The target was a PRC-barrel domain-containing protein from Sporocytophaga, or possibly one domain of it: MRVLERYELAKDKLNLNDYVTIKDWDVTDANGKTIGKVEDLIVDLKTGKIRYVLGKTSSDLLVSKRQPTFILPVGLITLRKEDQTVEVKRIDLDWMSKCPLYKDGPIPPGFETELARVFGIDKEIEELYEHDSFRIPAGFCQ

The starting binder was a nanobody, numbered sequentially along its chain: DVQLQASGGGSVQAGGSLRLSCVASQNISRFHDLGWYRQVPGSQRERVALIFLRRPEYAGSVEGRFTISRDNAKNSIYLQMNNLKPEDSAVYYCRAAGLLEYWGQGTQVTVSS

Predicted structure:
């Protein structure tokens, strides 16, 4: 059973030194278009690994997408240290309109399955989360 | 800390073939996104081919002519380039990305008429 928590709530309990100051980094699609900003992370408390990035949708997309926030599986992003950006590996912007709503609190049952369908990754869903590279290396944001 | 070393570039006549290699200093099975990009001076680096979660994808200009592959045992990714055209001339860079991204230093490909 996974225990998932917002980084801001878990960081002192778990001494998560690998986290860092990626809050407010731009989130871009694969072409470099800004689609939002990092709001928080969701961490698996058992493994200490990042599982999701929470984003705040950019103001120019809010009207058309009607989604003030979005949630990204960690396997779909790359951190670009030199640009201080988070790149989403999929280009399809319609995923923002189709994401299941996440308001606050625990991740509900079935949420991860529905999210994977939105990103078209139903047959490799566990590989998306279990890769060792999903931890932020020590010293990344010095 | 991952180092990537690209090789296999050179000069060929149009219609010829080259095979690029990129060797990683660490196990490439740790990366979900492996690819080749190219750049001519004064232009943006453009995507040529990539493997994302074991699925290859190609730029339209190279589809049917180029093939990306990987060999996990050798920590290598490859780009087989067939039926080369002068517009394929560029510096080719390999990229490996998971949560973080790493780039090779590039290898020059020159295709003459």
């Amino acid at each position: 059973m996974r225990v998932l928590e917002r980084y801001e709530l878990a960081k002192d309990k778990l001494n998560l030194n690998d986290y860092v100051t990626i809050k407010d980094w731009d989130v871009t699609d694969a072409n470099g278009k800004t689609i939002g900003k990092v709001e928080d992370l969701i961490v698996d408390l058992k493994t200490g690994k990042i599982r999701y990035v929470l984003g705040k949708t950019s103001s120019d997309l809010l009207v058309s997408k009607r989604q003030p926030t979005f949630i990204l599986p960690v396997g779909l992003i790359t951190l670009r240290k030199e640009d201080q950006t988070v790149e989403v590996k999929r280009i399809d912007l319609d995923w923002m309109s189709k994401c299941p709503l996440y308001k606050d609190g625990p991740i509900p049952p079935g949420f991860e399955t529905e999210l994977a369908r939105v990103f078209g990754i139903d047959k490799e869903i566990e590989e998306l989360y279990e890769h060792d590279s999903f931890r932020i290396p020590a010293g990344f944001c010095q | 800390d991952v180092q990537l070393q690209a090789s296999g570039g050179g000069s060929v006549q149009a219609g010829g073939s080259l095979r690029l290699s990129c060797v990683a200093s660490q196990n490439i099975s740790r990366f979900h996104d492996l690819g080749w990009y190219r750049q001519v001076p004064g232009s943006q680096r453009e995507r040529v081919a990539l493997i994302f979660l074991r699925r290859p994808e190609y730029a339209g200009s190279v589809e049917g002519r180029f093939t990306i592959s990987r060999d996990n045992a050798k920590n290598s990714i490859y780009l087989q380039m067939n039926n080369l055209k002068p517009e394929d001339s560029a510096v080719y860079y390999c990229r490996a990305a998971g949560l973080l991204e790493y780039w090779g230093q590039g290898t020059q490909v020159t295709v003459s008429s």

The site comprised target strand residues Ile77 to Arg80 and Glu87, loop residues including Lys89 and His131, and helical Glu127 and Leu128. The binder's CDR3 paired with the strand at Leu79, while CDR1 lay against His131 and CDR2 against Leu76 and Lys89. All structures and effects on binding were computed estimates, not measurements.

Following R95K, L99F and E101T, the first mutant was predicted to bind far more weakly than the starting design, the initial incumbent. In CDR3, Arg95 and Glu101 had formed salt bridges with target Glu87 and Arg80, and Leu99 had packed against target Ile77, Leu79, Phe134 and Ile136. Threonine could not keep a salt bridge, but without a reliable pose the loss could not be apportioned.

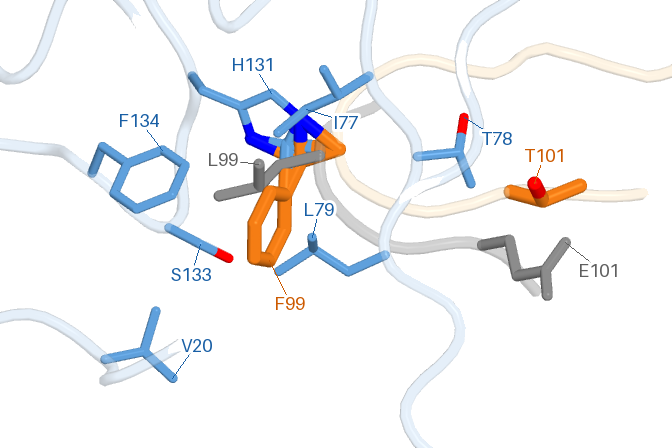
L99F and E101T near target Thr78, Leu79 and Phe134, with old side chains gray, new ones orange and target residues blue. Each close-up shows one of several predicted models, with close polar atoms joined by dashes; the description keeps to bonds found in a majority of the models.

The R30Q mutant was likely to bind about as well as the incumbent, which was retained. Like arginine, the CDR1 glutamine packed on target His131 and bonded to it through the backbone, although a bond to target Ser133 disappeared. The positive charge thus seemed dispensable.

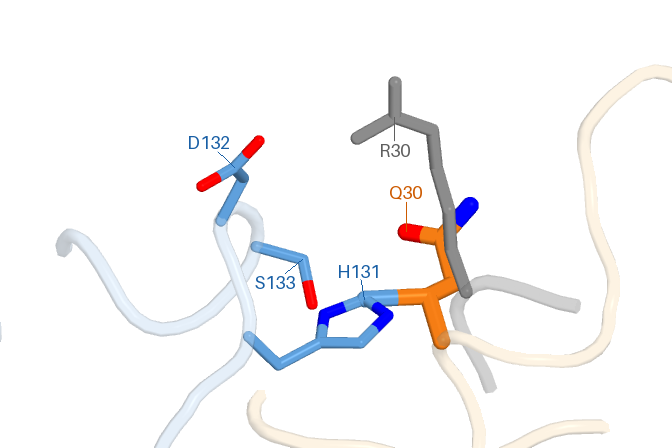
R30Q beside target His131, Asp132 and Ser133.

For D33W, F52L and E101T, the computation gave much weaker binding. Binder Asp33 and Phe52 had both rested on target Lys89, with Phe52 also covering Leu76. Crowding by tryptophan, a lost aromatic face or removal of the Glu101 salt bridge could each have contributed, but no dependable pose emerged.

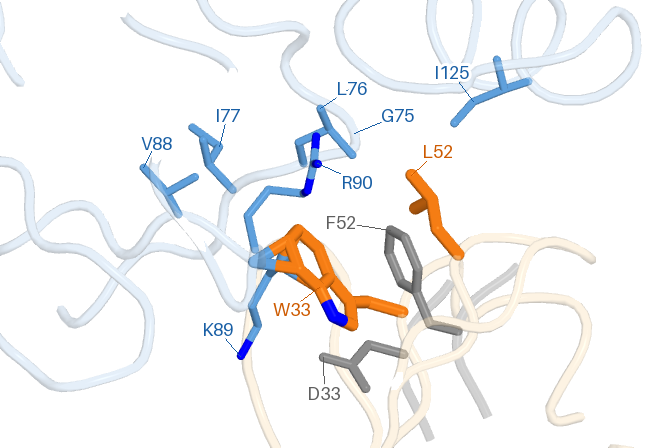
D33W and F52L near target Leu76, Lys89 and Arg90.

Set against the incumbent, F31Q was predicted to bind more tightly, and it became the new incumbent. In CDR1, Phe31 had only grazed target His131, whereas Gln31 hydrogen-bonded to the backbone of target Glu127 and, through its own backbone, to Lys89. An amide probably suited these exposed polar groups better than a ring. The pose also shifted: framework Arg47 gained bonds to target Ala30 and Asn31, and binder Leu50 met target Arg90, while binder His32 and Glu101 left target Phe134 and Thr78, respectively.

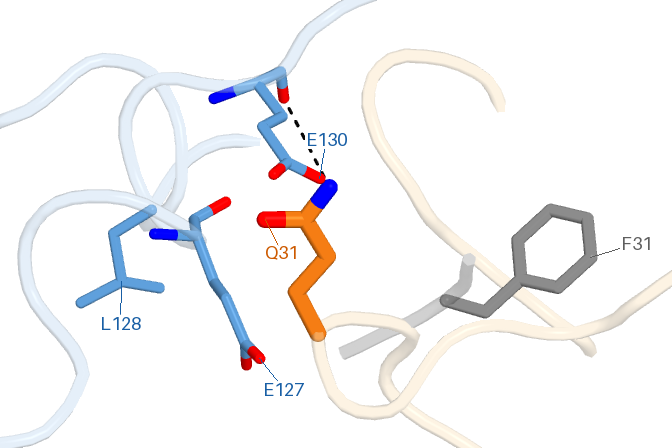
F31Q near target Glu127, Leu128 and Glu130, with the old binder laid onto the new pose.

The mutant carrying R30G, R95H and L100Y showed a large loss in modelled affinity. Binder Arg30 now barely reached target Glu127, but Arg95 still paired with target Glu87 and Leu100 packed on target Phe140. Histidine, shorter and mostly neutral, would replace that salt bridge poorly, though no trustworthy pose was available to check this.

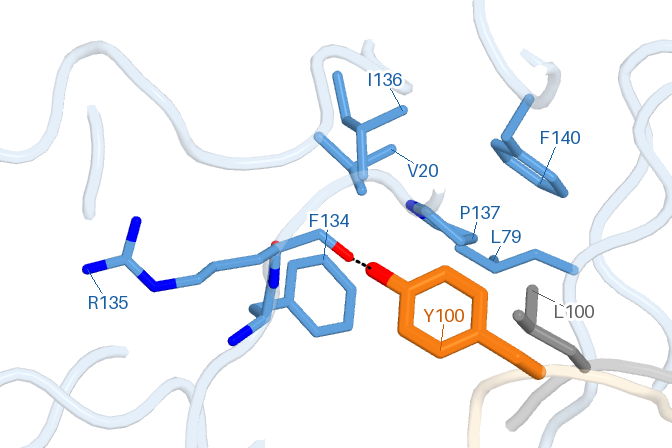
L100Y near target Phe134, Pro137 and Phe140.

Following R54V, R55H and A97V, the binder was expected to bind far more weakly. In CDR2, Arg54 had scarcely contacted target Glu124, while Arg55 had formed a salt bridge with target Asp92. In CDR3, Ala97 had sat against target Thr78. The mutant could not be placed confidently, leaving lost charge and added bulk as possible causes.

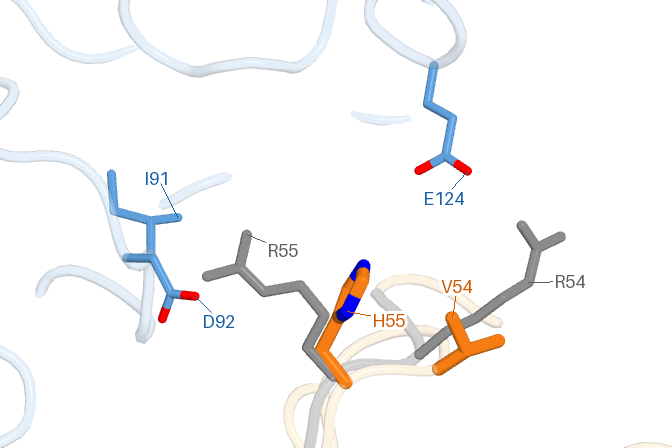
R55H and R54V near target Asp92 and Glu124, with the mutant laid onto the earlier pose.

The L50M, F52P and R95S mutant was likely to bind much less avidly than the incumbent. Binder Leu50 had packed on target Arg90, and Phe52 on target Leu76, Lys89 and Ile91. Proline removed that aromatic surface and might have distorted CDR2, while serine gave up the charge facing target Glu87. The resulting pose was uncertain.

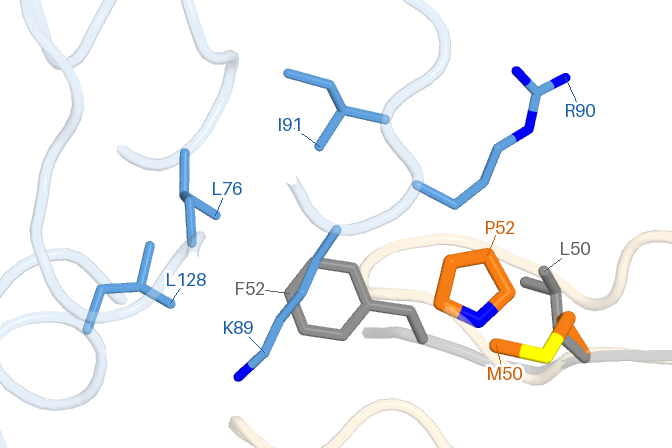
F52P and L50M near target Leu76, Lys89 and Arg90, with the mutant laid onto the earlier pose.

Weaker binding was computed for L99W. Tryptophan kept leucine's packing on target Ile77, Leu79, His131 and Phe134 and its backbone pairing with Leu79, adding contact with Ser133 and a backbone bond to His131. However, binder Leu100 moved from target Phe140 to Lys81, suggesting that the larger ring was accommodated at its neighbour's expense.

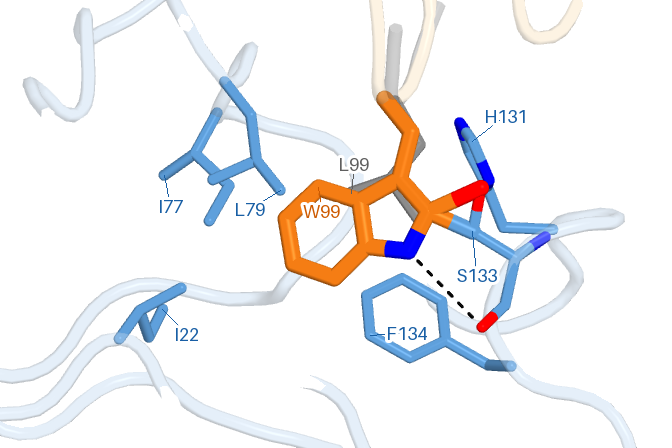
L99W among target Ile77, Leu79, His131 and Phe134.

Compared with the incumbent, the R30P, D33Q and L100K mutant was predicted to bind far less tightly. Glutamine removed a binder charge lying near the like-charged target Glu87, but proline constrained CDR1, and lysine placed a charge where leucine had met target Phe140. No credible pose distinguished these effects.

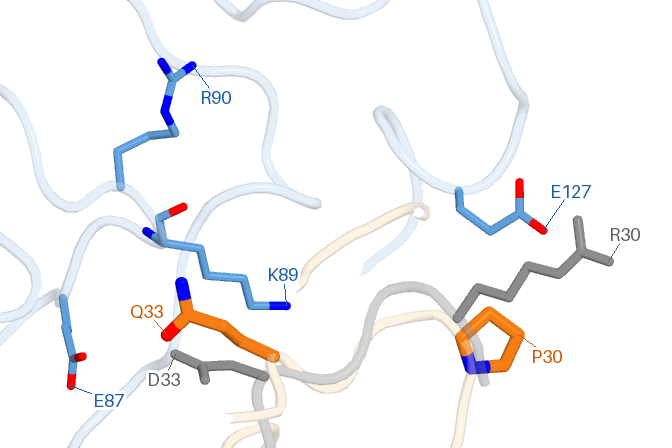
D33Q and R30P near target Glu87, Lys89 and Glu127.

Mutant L99H showed a loss in predicted affinity. Histidine preserved the backbone pairing with target Leu79 and bonded to the target backbone at Glu130 and Asp132. It abandoned leucine's packing on target Ile77, Leu79 and Phe134, and binder Leu100 left target Phe140. Here the new polar contacts apparently did not compensate.

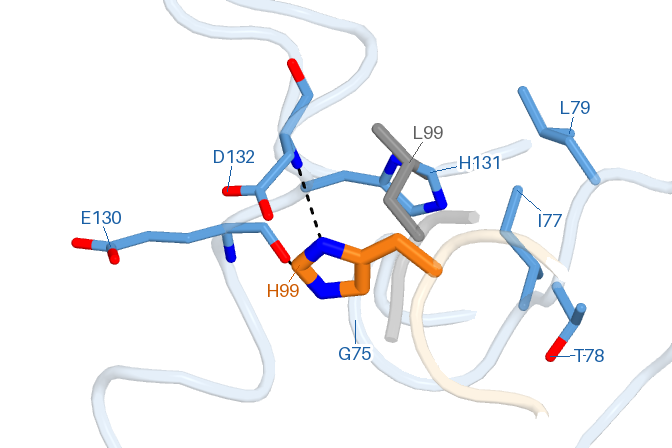
L99H beside target Leu79, Glu130, His131 and Asp132.

Following R95G, A97E and L100M, modelled binding was far weaker. Glycine removed the salt bridge to target Glu87, glutamate brought a negative charge to the position facing target Thr78, and methionine replaced the leucine on target Phe140. Repulsion from Glu87 was plausible, but the pose was too doubtful to show it.

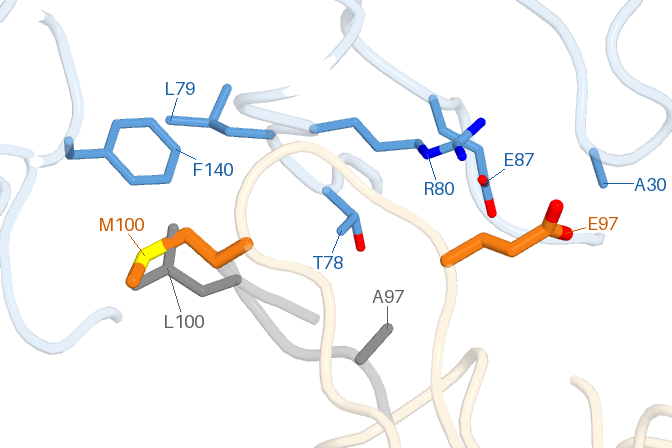
A97E and L100M near target Thr78, Glu87 and Phe140, with the mutant laid onto the earlier pose.

The L99Q mutant was expected to bind far less avidly than the incumbent. This substitution alone left no convincing pose, perhaps because a long, flexible amide neither replaced leucine's hydrophobic packing nor settled readily against the target's His131 loop.

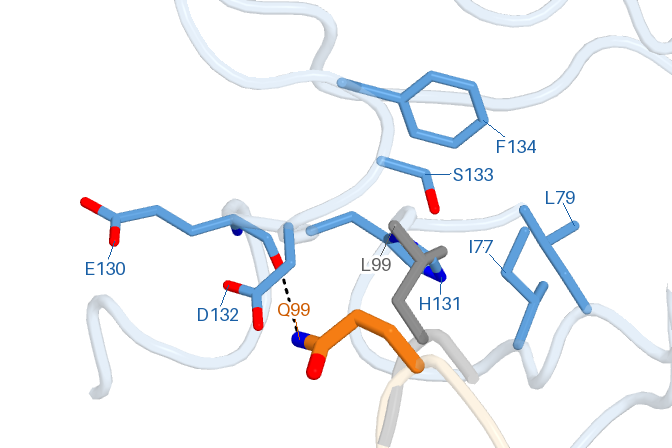
L99Q near target Ile77, Leu79, His131 and Phe134.

Tighter binding was computed for D33Q, E57D and L99N, and this mutant became the incumbent. Gln33 kept the packing on target Lys89 without aspartate's like charge near Glu87. In CDR2, Asp57 exchanged a salt bridge with target Arg90 for packing on Ile91. Asn99 surrendered leucine's hydrophobic contacts but still paired with target Leu79, and it bonded to target His131 and the Asp132 backbone.

Elsewhere, binder Ser29 and Arg30 gained bonds to target Glu127, and Gln31 met target Gly75, while contacts with target Ala30 and Phe140 lapsed. Relieved repulsion and a compact amide may both have helped, but no substitution was tested alone, and D33Q had also appeared in a much poorer mutant.

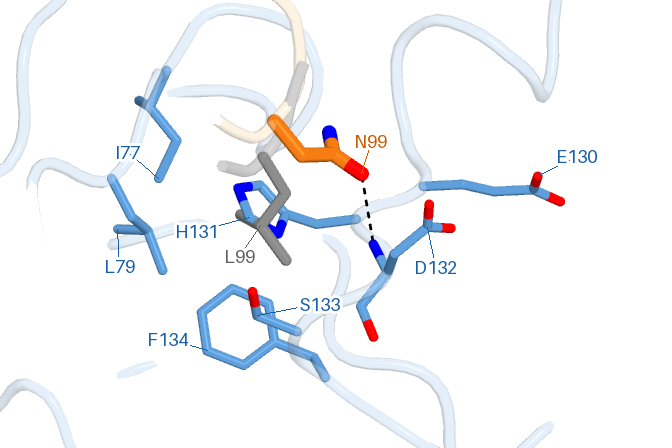
L99N beside target Leu79, His131 and Asp132.

Relative to this incumbent, the D57F, A97L and N99Q mutant was predicted to bind much more weakly. Phe57 still packed on target Ile91, Leu97 reached beyond target Thr78 to Glu87, and Gln99 bonded to the target backbone at Glu130 and Asp132 but lost the bond to His131. Binder Leu100 and Glu101 lost their packing on target Leu79 and Arg80, respectively, hinting that longer side chains had unsettled CDR3.

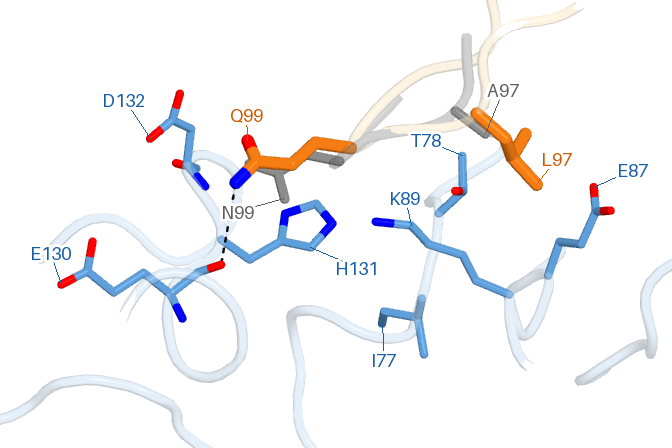
N99Q and A97L near target Thr78, Glu87 and Asp132.

The mutant with R30K, L50W and G98R showed a large drop in computed affinity. Arg98 kept glycine's backbone bonds to target Thr78 and Lys89 and added a salt bridge with Asp132, while Trp50, like leucine, packed on target Ile91. Lys30 lost arginine's packing on target Ile125, and both it and binder Ser29 lost their bonds to target Glu127. These changes did not clearly explain so large a decline.

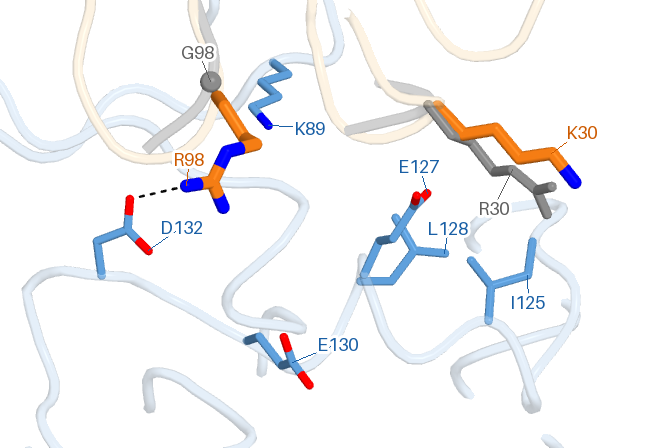
G98R and R30K near target Lys89, Glu127 and Asp132.

Following E101W, the binder was predicted to bind more weakly. Tryptophan still packed on target Arg80 but could not form glutamate's salt bridge, which seemingly mattered more than relief of the like charge near target Glu87.

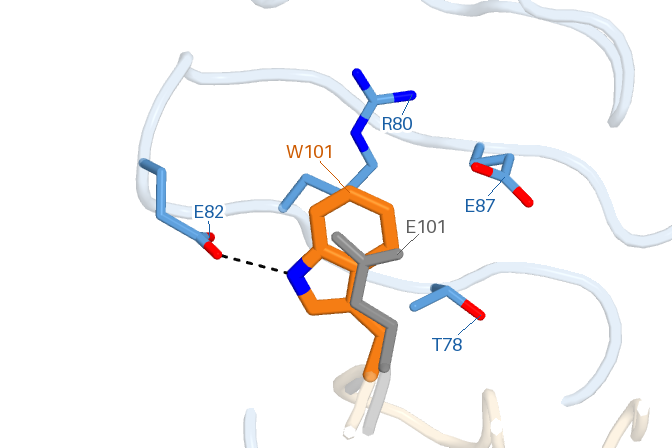
E101W beside target Arg80 and Glu87.

The best design therefore carried F31Q, D33Q, E57D and L99N. It was predicted to bind far better than the starting design, with moderate confidence in its interface.

Its sequence was: DVQLQASGGGSVQAGGSLRLSCVASQNISRQHQLGWYRQVPGSQRERVALIFLRRPDYAGSVEGRFTISRDNAKNSIYLQMNNLKPEDSAVYYCRAAGNLEYWGQGTQVTVSS

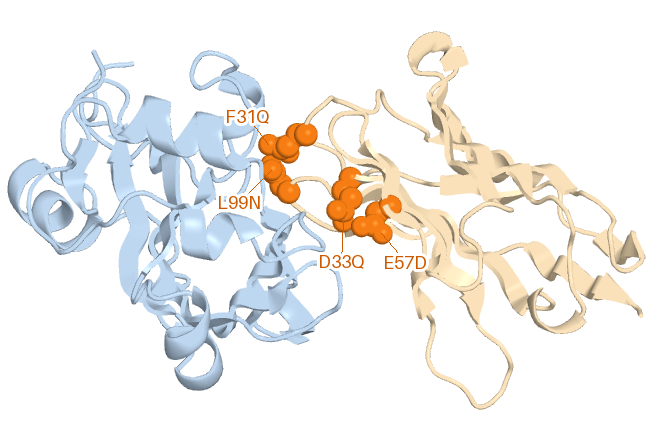
The final complex, with the target pale blue, the binder pale orange and side chains differing from the start as orange spheres.

Overall, the predictions favored a CDR3 paired through its backbone with target Thr78 and Leu79 and flanked by complementary charges, binder Arg95 for target Glu87 and binder Glu101 for target Arg80. In CDR1 they favored glutamine at position 31, bonding to the target backbone around Glu127. The best design also kept Phe52 on target Leu76 and Lys89, Leu100 on target Leu79, and small residues at 97 and 98, though these binder positions, like Arg95, were varied only in combination. Binder position 99 appeared to suit a compact side chain, either leucine or, together with Gln33 and Asp57, asparagine. The predictions argued against tryptophan, histidine or glutamine there, and against trading the salt bridge at position 101 for aromatic bulk.